Fitting a nanobody to a DUF4440 domain-containing protein

A surface that mixes greasy side chains, acidic groups and exposed backbone poses a chemical problem: a binder must cover the nonpolar parts without stranding polar groups that were content in water. Our target, a DUF4440 domain-containing protein from Actinomycetes, offers such a surface to a nanobody of 115 residues. All structures and outcomes here are computed predictions, untested by experiment.

Target sequence: MSNQPDQDVVDVVETYVRGVTTADAPTVASAFSDDAHMWGYLGDEYVSVPISGFLEVVATGPDPAEWIEDYHHAIRDVEVSGDVARAVLDETGYAGANFTNYFTLVRASERWQIVSKTFMLTE

Starting nanobody: QVQLQESGGGLVQAGGSLRLSCAASGSVSRILLMTWYRQAPGKQREWVATMLGDTIIMYASSVEGRFTLSRDNAKNTVYLQMNSLKPEDTAVYYCNLFGDNEAYWGQGTQVTVSS

Here is the predicted structure of the unmutated complex.
Amino acid sequence: MSNQPDQDVVDVVETYVRGVTTADAPTVASAFSDDAHMWGYLGDEYVSVPISGFLEVVATGPDPAEWIEDYHHAIRDVEVSGDVARAVLDETGYAGANFTNYFTLVRASERWQIVSKTFMLTE
Amino acid sequence: QVQLQESGGGLVQAGGSLRLSCAASGSVSRILLMTWYRQAPGKQREWVATMLGDTIIMYASSVEGRFTLSRDNAKNTVYLQMNSLKPEDTAVYYCNLFGDNEAYWGQGTQVTVSS
């Protein structure tokens, strides 16, 4: 049985997905804390940037029209503990590649927001 | 202040080739994202190609198979090799770079493909 905090976290991750799949950086930004950060690996290349770096990828990266037909996502491992949470987002066919994204979230001022994204380029 | 320098544009006959370059004039230690756009007179800006890191490279369907992105990390320079050019490739080509948590745009370089 899903409760409202779990659904609120899922909704934030779905907002992220909606922003990414429409190349709408403001929508993606609305899912994040202003000071959020992203860490991960593009193959052997280590990436560590403020979330503004990912917003730039959304804004100036590949047009979703070129990859959206092959895009799929799944949200799993949602866990809420008071005003903090985690979630995992699996993506296939994002810009022709597959990713697993690990989010941590906080709730502040009645708004859930992602504060960290750790990702790995998968097969 | 960092500035982008696009080069390599010009006039070429249909079927010809050009190599565009986009280089930062200042200190940009890591280029995470590089994108080329183009805009013909009276048309909307069109996405052409993106390189994310060294790993993800995508091309617009209109140029795939004819254009190739590459980069020279030692020179902080990215290249767009354009082969089998068509009159419809005529446009001002702009590069966008994201590095050191800042985005940079160039002034554009004209590519004109005559029939």

Numbering is sequential along each chain and follows no antibody scheme. On the target, a helix carries Ser52, Gly53, Glu56, Val57 and Thr60, followed by a loop with Gly61 and Pro62. Strands contribute Leu42, Glu45, Val47, Val49, Ala97, Phe99 and Leu121. The nanobody meets these with its three binding loops, CDR1 to CDR3, and part of its framework. Each step mutates the parent sequence, the best design so far, at two positions, so neither mutation can take sole credit or blame.

We begin with Gly53 to Asn in CDR2 and Ala103 to Arg in CDR3, and binding probably deteriorates. The binder's Gly53 only grazes the target, whereas Asn hydrogen-bonds to the backbone of target Leu42 and rests against Glu45. Arg keeps the alanine's contact with target Glu56 and adds a hydrogen bond to Thr60. However, binder Asp54 loses its backbone hydrogen bond to target Glu45, and binder Leu33 leaves target Glu56. The new bonds may come at the expense of the existing fit.

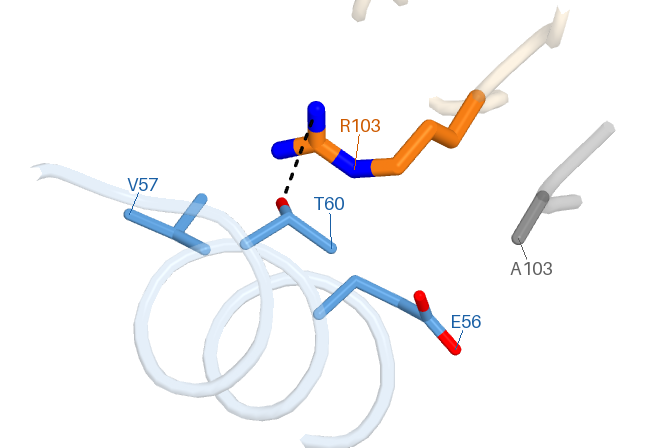
Ala103 to Arg near target Glu56, Val57 and Thr60, with the old side chain gray, the new one orange and target residues blue. Only one of the repeated predictions is pictured each time, with dashes for its possible hydrogen bonds; only those that persist from model to model count as bonds in the text.

Next come Leu33 to Asp in CDR1 and Leu52 to Ile in CDR2. Computationally, this binder compares unfavorably with the parent sequence. Leu33 lies against target Glu56 and Val57, while Asp keeps only Val57 and plausibly suffers from bringing negative charge near a glutamate. Ile52, branched closer to its backbone, merely brushes the target Leu42 that leucine packs against.

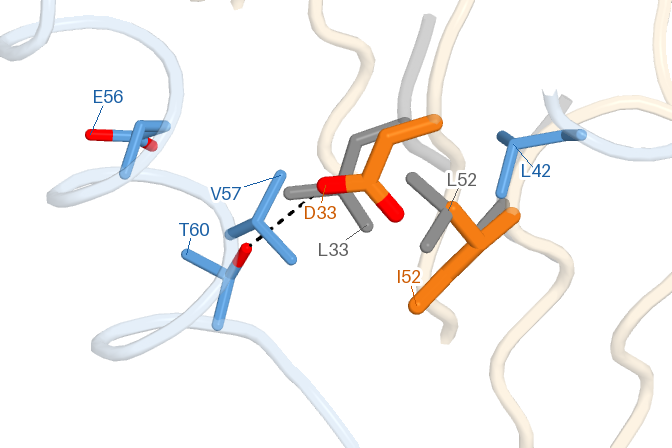
Leu33 to Asp and Leu52 to Ile near target Leu42, Glu56, Val57 and Thr60.

For Met58 to Asn in CDR2 with Phe98 to Met in CDR3, the predicted outcome is a loss. Met58 spans target Pro62, Glu66, Trp67 and Ala95, but the shorter Asn retains only Pro62 and a hydrogen bond to the Ala95 backbone. Met98 touches target Gly53 and Glu56, as the phenylalanine does. Binder Arg71 gains a salt bridge to target Glu45, which seems not to repay the reduced packing and the hydrogen bonds lost by binder Asp54 and Thr55.

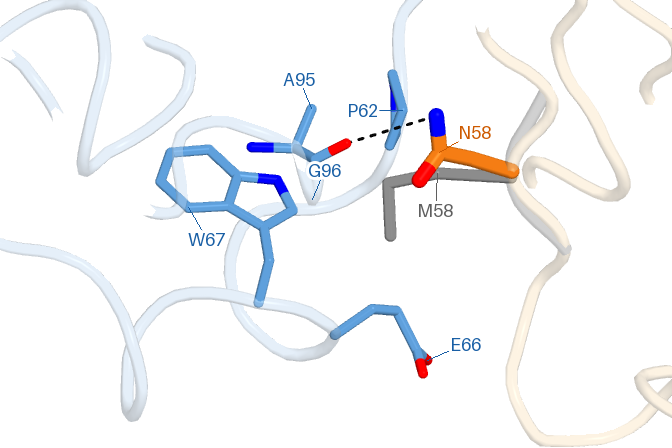
Met58 to Asn near target Pro62, Glu66, Trp67 and Ala95.

With Leu33 to Lys and Thr35 to Tyr, both in CDR1, the binder is expected to hold the target far less firmly. In the parent sequence, Thr35 nestles against target Thr60 and hydrogen-bonds to its backbone. The variant has no reliable placement, so its contacts cannot be read. A large ring may not fit there, and lysine may be a poor neighbor for target Val57.

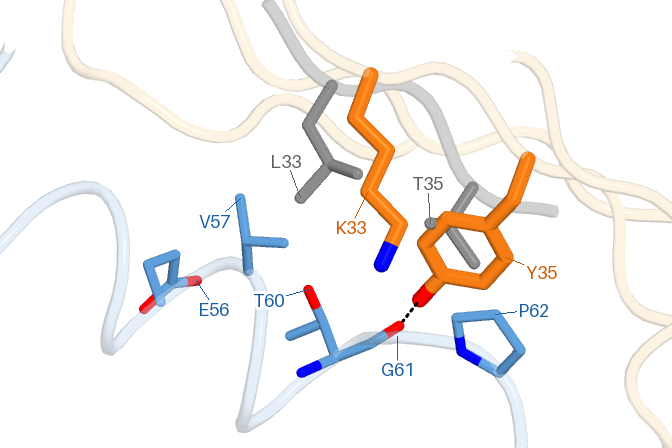
Leu33 to Lys and Thr35 to Tyr near target Glu56, Val57 and Thr60.

The variant with Ile56 to Val in CDR2 and Phe98 to Gly underperforms the parent sequence in predicted binding. Ile56 reaches target Ala97 and Phe99, whereas the smaller Val touches Leu121 instead. Gly98 has no side chain to replace the ring lying on target Gly53 and Glu56, and makes no lasting contact. Both mutations remove nonpolar surface, a likely reason for the decline.

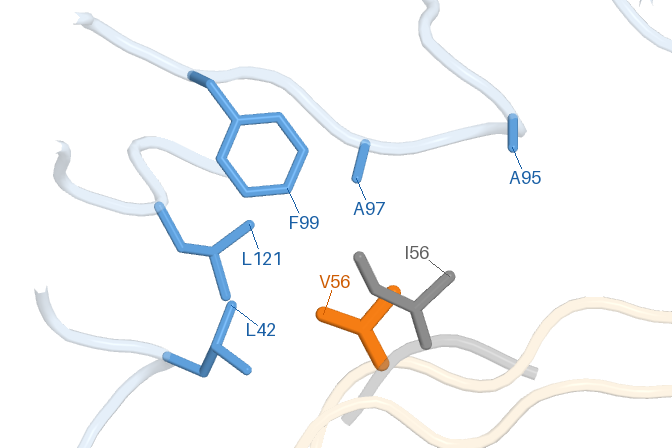
Ile56 to Val near target Ala97, Phe99 and Leu121.

For Thr35 to Lys with Ile56 to Pro, binding probably deteriorates sharply. No dependable complex emerges to show what replaces the old contacts with target Thr60, Ala97 and Phe99. Lysine puts a long, charged chain where a compact threonine sits, and proline restricts the CDR2 backbone. Either could upset the fit.

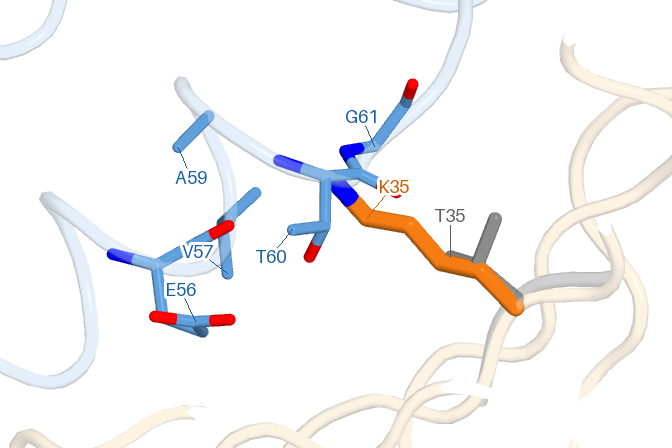
Thr35 to Lys, with the variant laid onto the parent's pose, near target Glu56, Thr60 and Gly61.

The following step makes Arg30 to Tyr in CDR1 and Tyr59 to Glu in CDR2. Computationally, it binds more favorably than the parent sequence. Arg30 skims target Tyr46, and the new tyrosine skims Val49. Tyr59 is only marginally in touch with target Glu66, and Glu59 has no steady partner. These peripheral contacts do not explain the gain, but both mutations are carried forward.

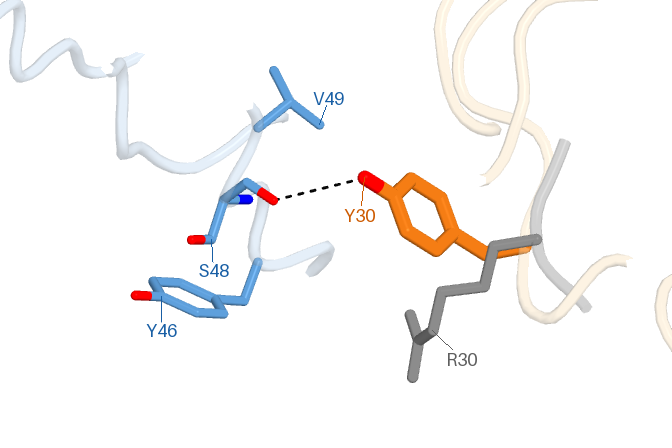
Arg30 to Tyr near target Tyr46, Ser48 and Val49.

For Ile56 to Val with Phe98 to Thr, the predicted result against this new parent sequence is a large loss. Val56 keeps target Ala97 and trades Phe99 for Leu121. Thr98 touches target Glu56 but no longer covers Gly53. A helical glycine leaves an open patch that a broad ring can lie on, and threonine is probably too small to do so. Binder Leu33, Leu52 and Thr55 also give up packing.

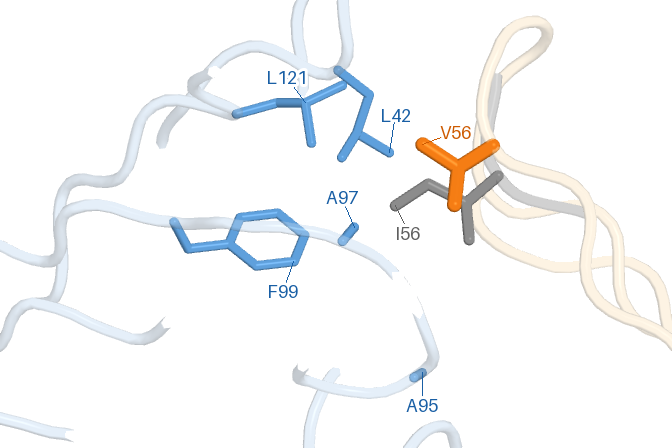
Ile56 to Val near target Leu42, Ala97, Phe99 and Leu121.

With Thr35 to Met and Ala103 to Asp, the binder is predicted to grip the target much less firmly. Again, its position is too uncertain to interpret. Methionine cannot reproduce the hydroxyl's hydrogen bond to the backbone of target Thr60, and aspartate places an acid where alanine touches target Glu56. Crowding and charge repulsion are both plausible.

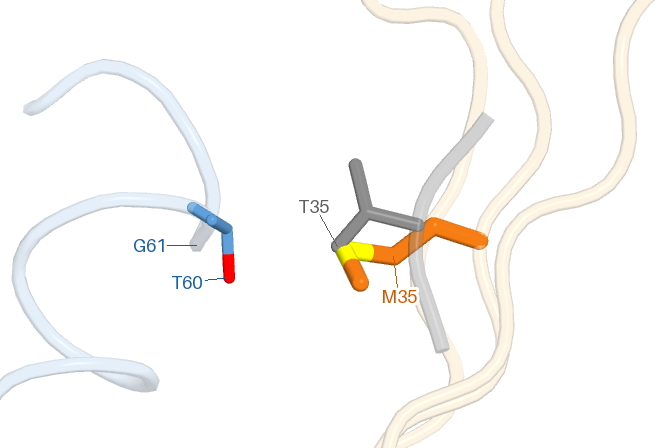
Thr35 to Met near target Thr60 and Gly61.

The variant with Leu33 to Ile and, in CDR2, Thr50 to Trp outperforms the parent sequence in modelled binding. Ile33 stays on target Glu56 and Val57, though it lets go of Thr60. Thr50 touches just Pro62 on the target, whereas the broad tryptophan ring covers Gly61, Pro62 and Ala95. That coverage may outweigh the hydrogen bonds that binder Thr35 and Tyr37 lose to the backbone of target Thr60. Both mutations join the parent sequence.

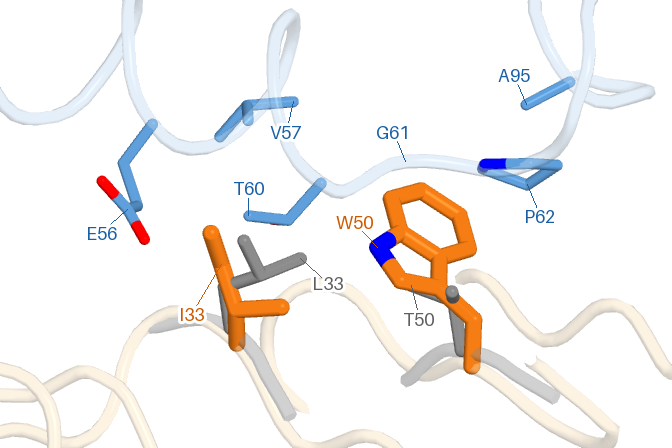
Thr50 to Trp and Leu33 to Ile near target Glu56, Val57, Gly61, Pro62 and Ala95.

For Leu32 to Phe in CDR1 with Phe98 to Gln, binding probably weakens greatly. Phe32 adds target Val49 to the leucine's contacts with Gly53 and Val57. Gln98 hydrogen-bonds to target Glu56 but uncovers Gly53, while binder Thr55 and Asn101 lose hydrogen bonds to target Leu42 and Ser52, respectively. An exposed polar bond competes with water, so it may be poor compensation for aromatic packing.

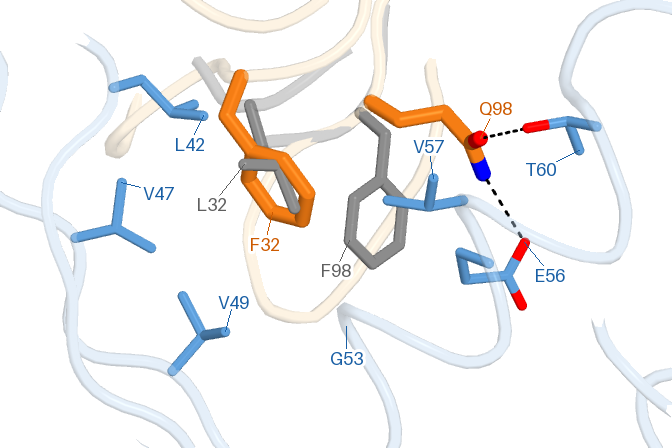
Leu32 to Phe and Phe98 to Gln near target Val49, Gly53, Glu56 and Val57.

Now take Trp50 to Gln and Asp54 to Met, both in CDR2. The computed binding compares favorably with that of the parent sequence. Gln50 gives up the ring's packing and hydrogen-bonds to both the backbone and side chain of target Thr60, whose backbone also gains a bond from framework Trp47 of the binder. Met54 keeps the backbone hydrogen bond to target Glu45 and packs against that residue, removing a close pairing of negative charges. Satisfied polar groups and relieved repulsion could both help, and both mutations are kept.

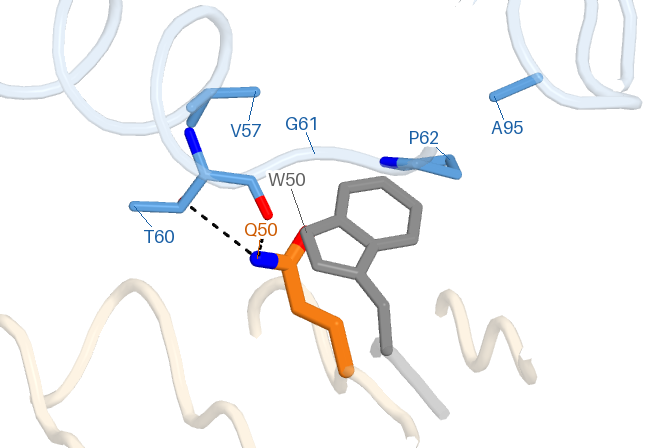
Trp50 to Gln near target Thr60, Gly61, Pro62 and Ala95.

For Leu52 to Gly with Gly53 to Pro, the predicted outcome is a severe loss. Binder Leu52 by now rests on target Val57, and binder Gly53 lies lightly beside target Leu42 and Glu45. The variant settles into no credible pose. Removing a nonpolar side chain while stiffening the next residue may reshape the CDR2 turn.

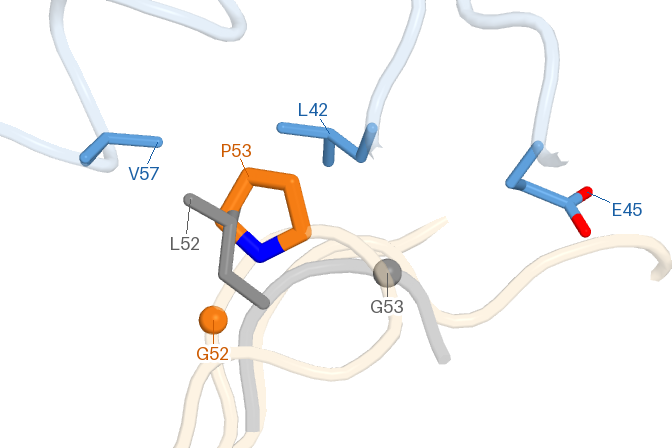
Leu52 to Gly and Gly53 to Pro near target Leu42, Glu45 and Val57.

With Tyr30 to Pro and Thr35 to Val, the modelled binder holds the target far more loosely. In the current parent sequence, Tyr30 hydrogen-bonds to target Glu45 and packs on Val49, and proline does neither. Val35 resembles threonine without the hydroxyl and loses its faint contact with target Thr60. Binder Gln50 also loses its hydrogen bonds to that threonine, suggesting that the disturbance spreads to neighbors.

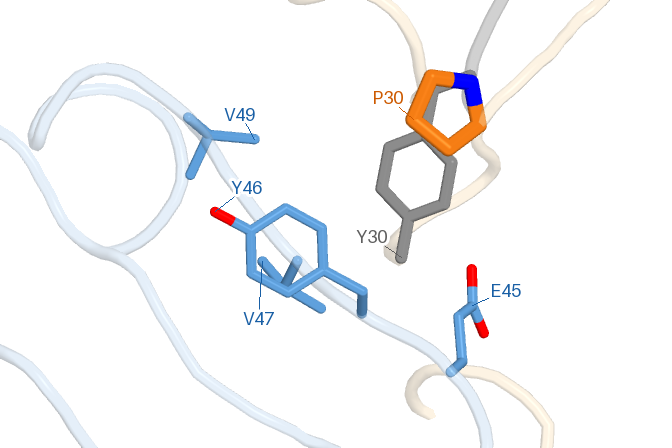
Tyr30 to Pro near target Glu45, Val47 and Val49.

The variant with Tyr30 to Thr and Ile33 to Val falls short of the parent sequence in predicted binding. Thr30 has a hydroxyl but apparently lacks the reach to use it, and contacts neither target Glu45 nor Val49. Val33 keeps target Val57 but loses Glu56. Binder Thr55 drops its hydrogen bond to target Glu45 as well. Similar chemistry on shorter side chains seems insufficient here.

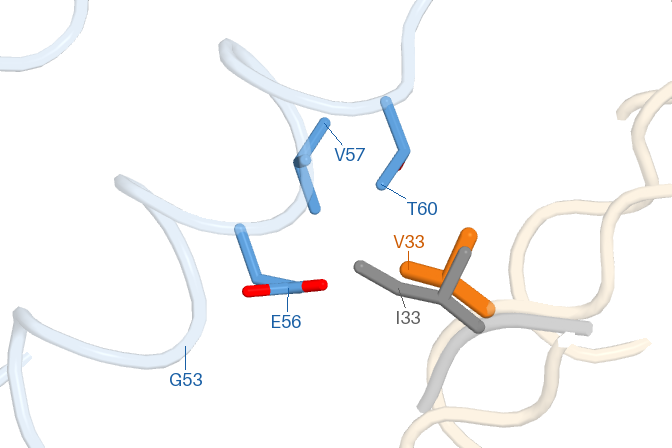
Ile33 to Val near target Gly53, Glu56, Val57 and Thr60.

For Thr35 to Val with Gly53 to Pro, binding probably deteriorates markedly. Val35 grazes target Thr60 as the threonine does, and Pro53 packs on target Leu42 and Glu45 more closely than glycine. Yet binder Tyr30 loses its hydrogen bond to target Glu45, and binder Gln50 its bonds to target Thr60. Both Val35 variants break these Gln50 bonds, hinting that Thr35 helps to position that side chain.

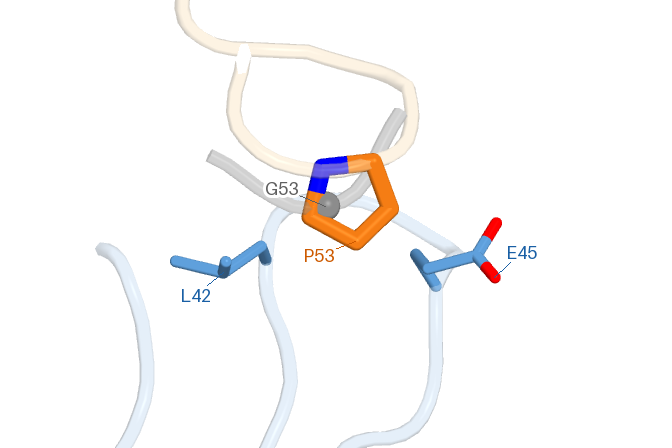
Gly53 to Pro near target Leu42 and Glu45.

With Gly53 to Lys and Phe98 to Tyr, the computed binding compares unfavorably with that of the parent sequence. Tyr98 preserves the ring's contacts with target Gly53 and Glu56. Lys53 does far more than glycine, forming a salt bridge to target Glu45, hydrogen-bonding to the Tyr46 backbone and packing on Leu42 and Val47. But binder Tyr30, Met54 and Thr55 all lose their hydrogen bonds to target Glu45. The lysine seems to displace a network worth more than its salt bridge.

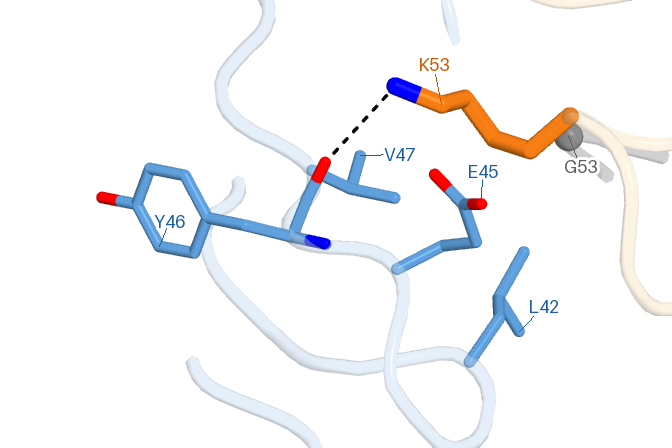
Gly53 to Lys near target Leu42, Glu45, Tyr46 and Val47.

The best design overall carries Arg30 to Tyr, Leu33 to Ile, Thr50 to Gln (by way of Trp), Asp54 to Met and Tyr59 to Glu. It is predicted to bind far better than the starting nanobody, with a confidently modelled interface.

Final nanobody: QVQLQESGGGLVQAGGSLRLSCAASGSVSYILIMTWYRQAPGKQREWVAQMLGMTIIMEASSVEGRFTLSRDNAKNTVYLQMNSLKPEDTAVYYCNLFGDNEAYWGQGTQVTVSS

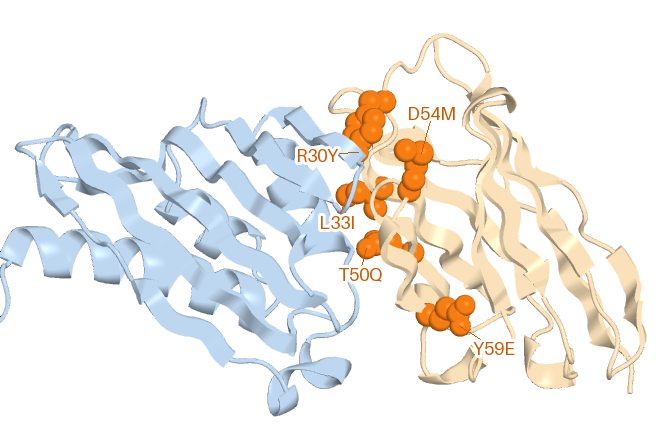
The final complex, with the target pale blue, the binder pale orange and side chains that differ from the start as orange spheres.

What, then, does this target want? Along its helix, the predictions favor substantial nonpolar side chains from the binder: Leu32 against target Gly53 and Val49, Ile33 and Leu52 against target Val57, and Phe98 over target Gly53 and Glu56. Binder Asn101 adds a hydrogen bond to target Ser52. At the helix end, binder position 50 can cover the adjoining loop with tryptophan, but the best design uses glutamine, which joins Trp47 in hydrogen-bonding to target Thr60. Binder Met58 and Ile56 supply nonpolar contacts with target Pro62 and Leu121, respectively. Around target Glu45, the predictions favor neutral partners: the long reach of Tyr30, the hydroxyl of Thr55 and the backbone of Met54.

They disfavor acids beside target Glu45 or Glu56, smaller side chains at the packing positions, and replacement of binder Thr35, Gly53 or Phe98, although each of these was only ever changed alongside another mutation. Above all, they caution against new hydrogen bonds or salt bridges that displace those already in place.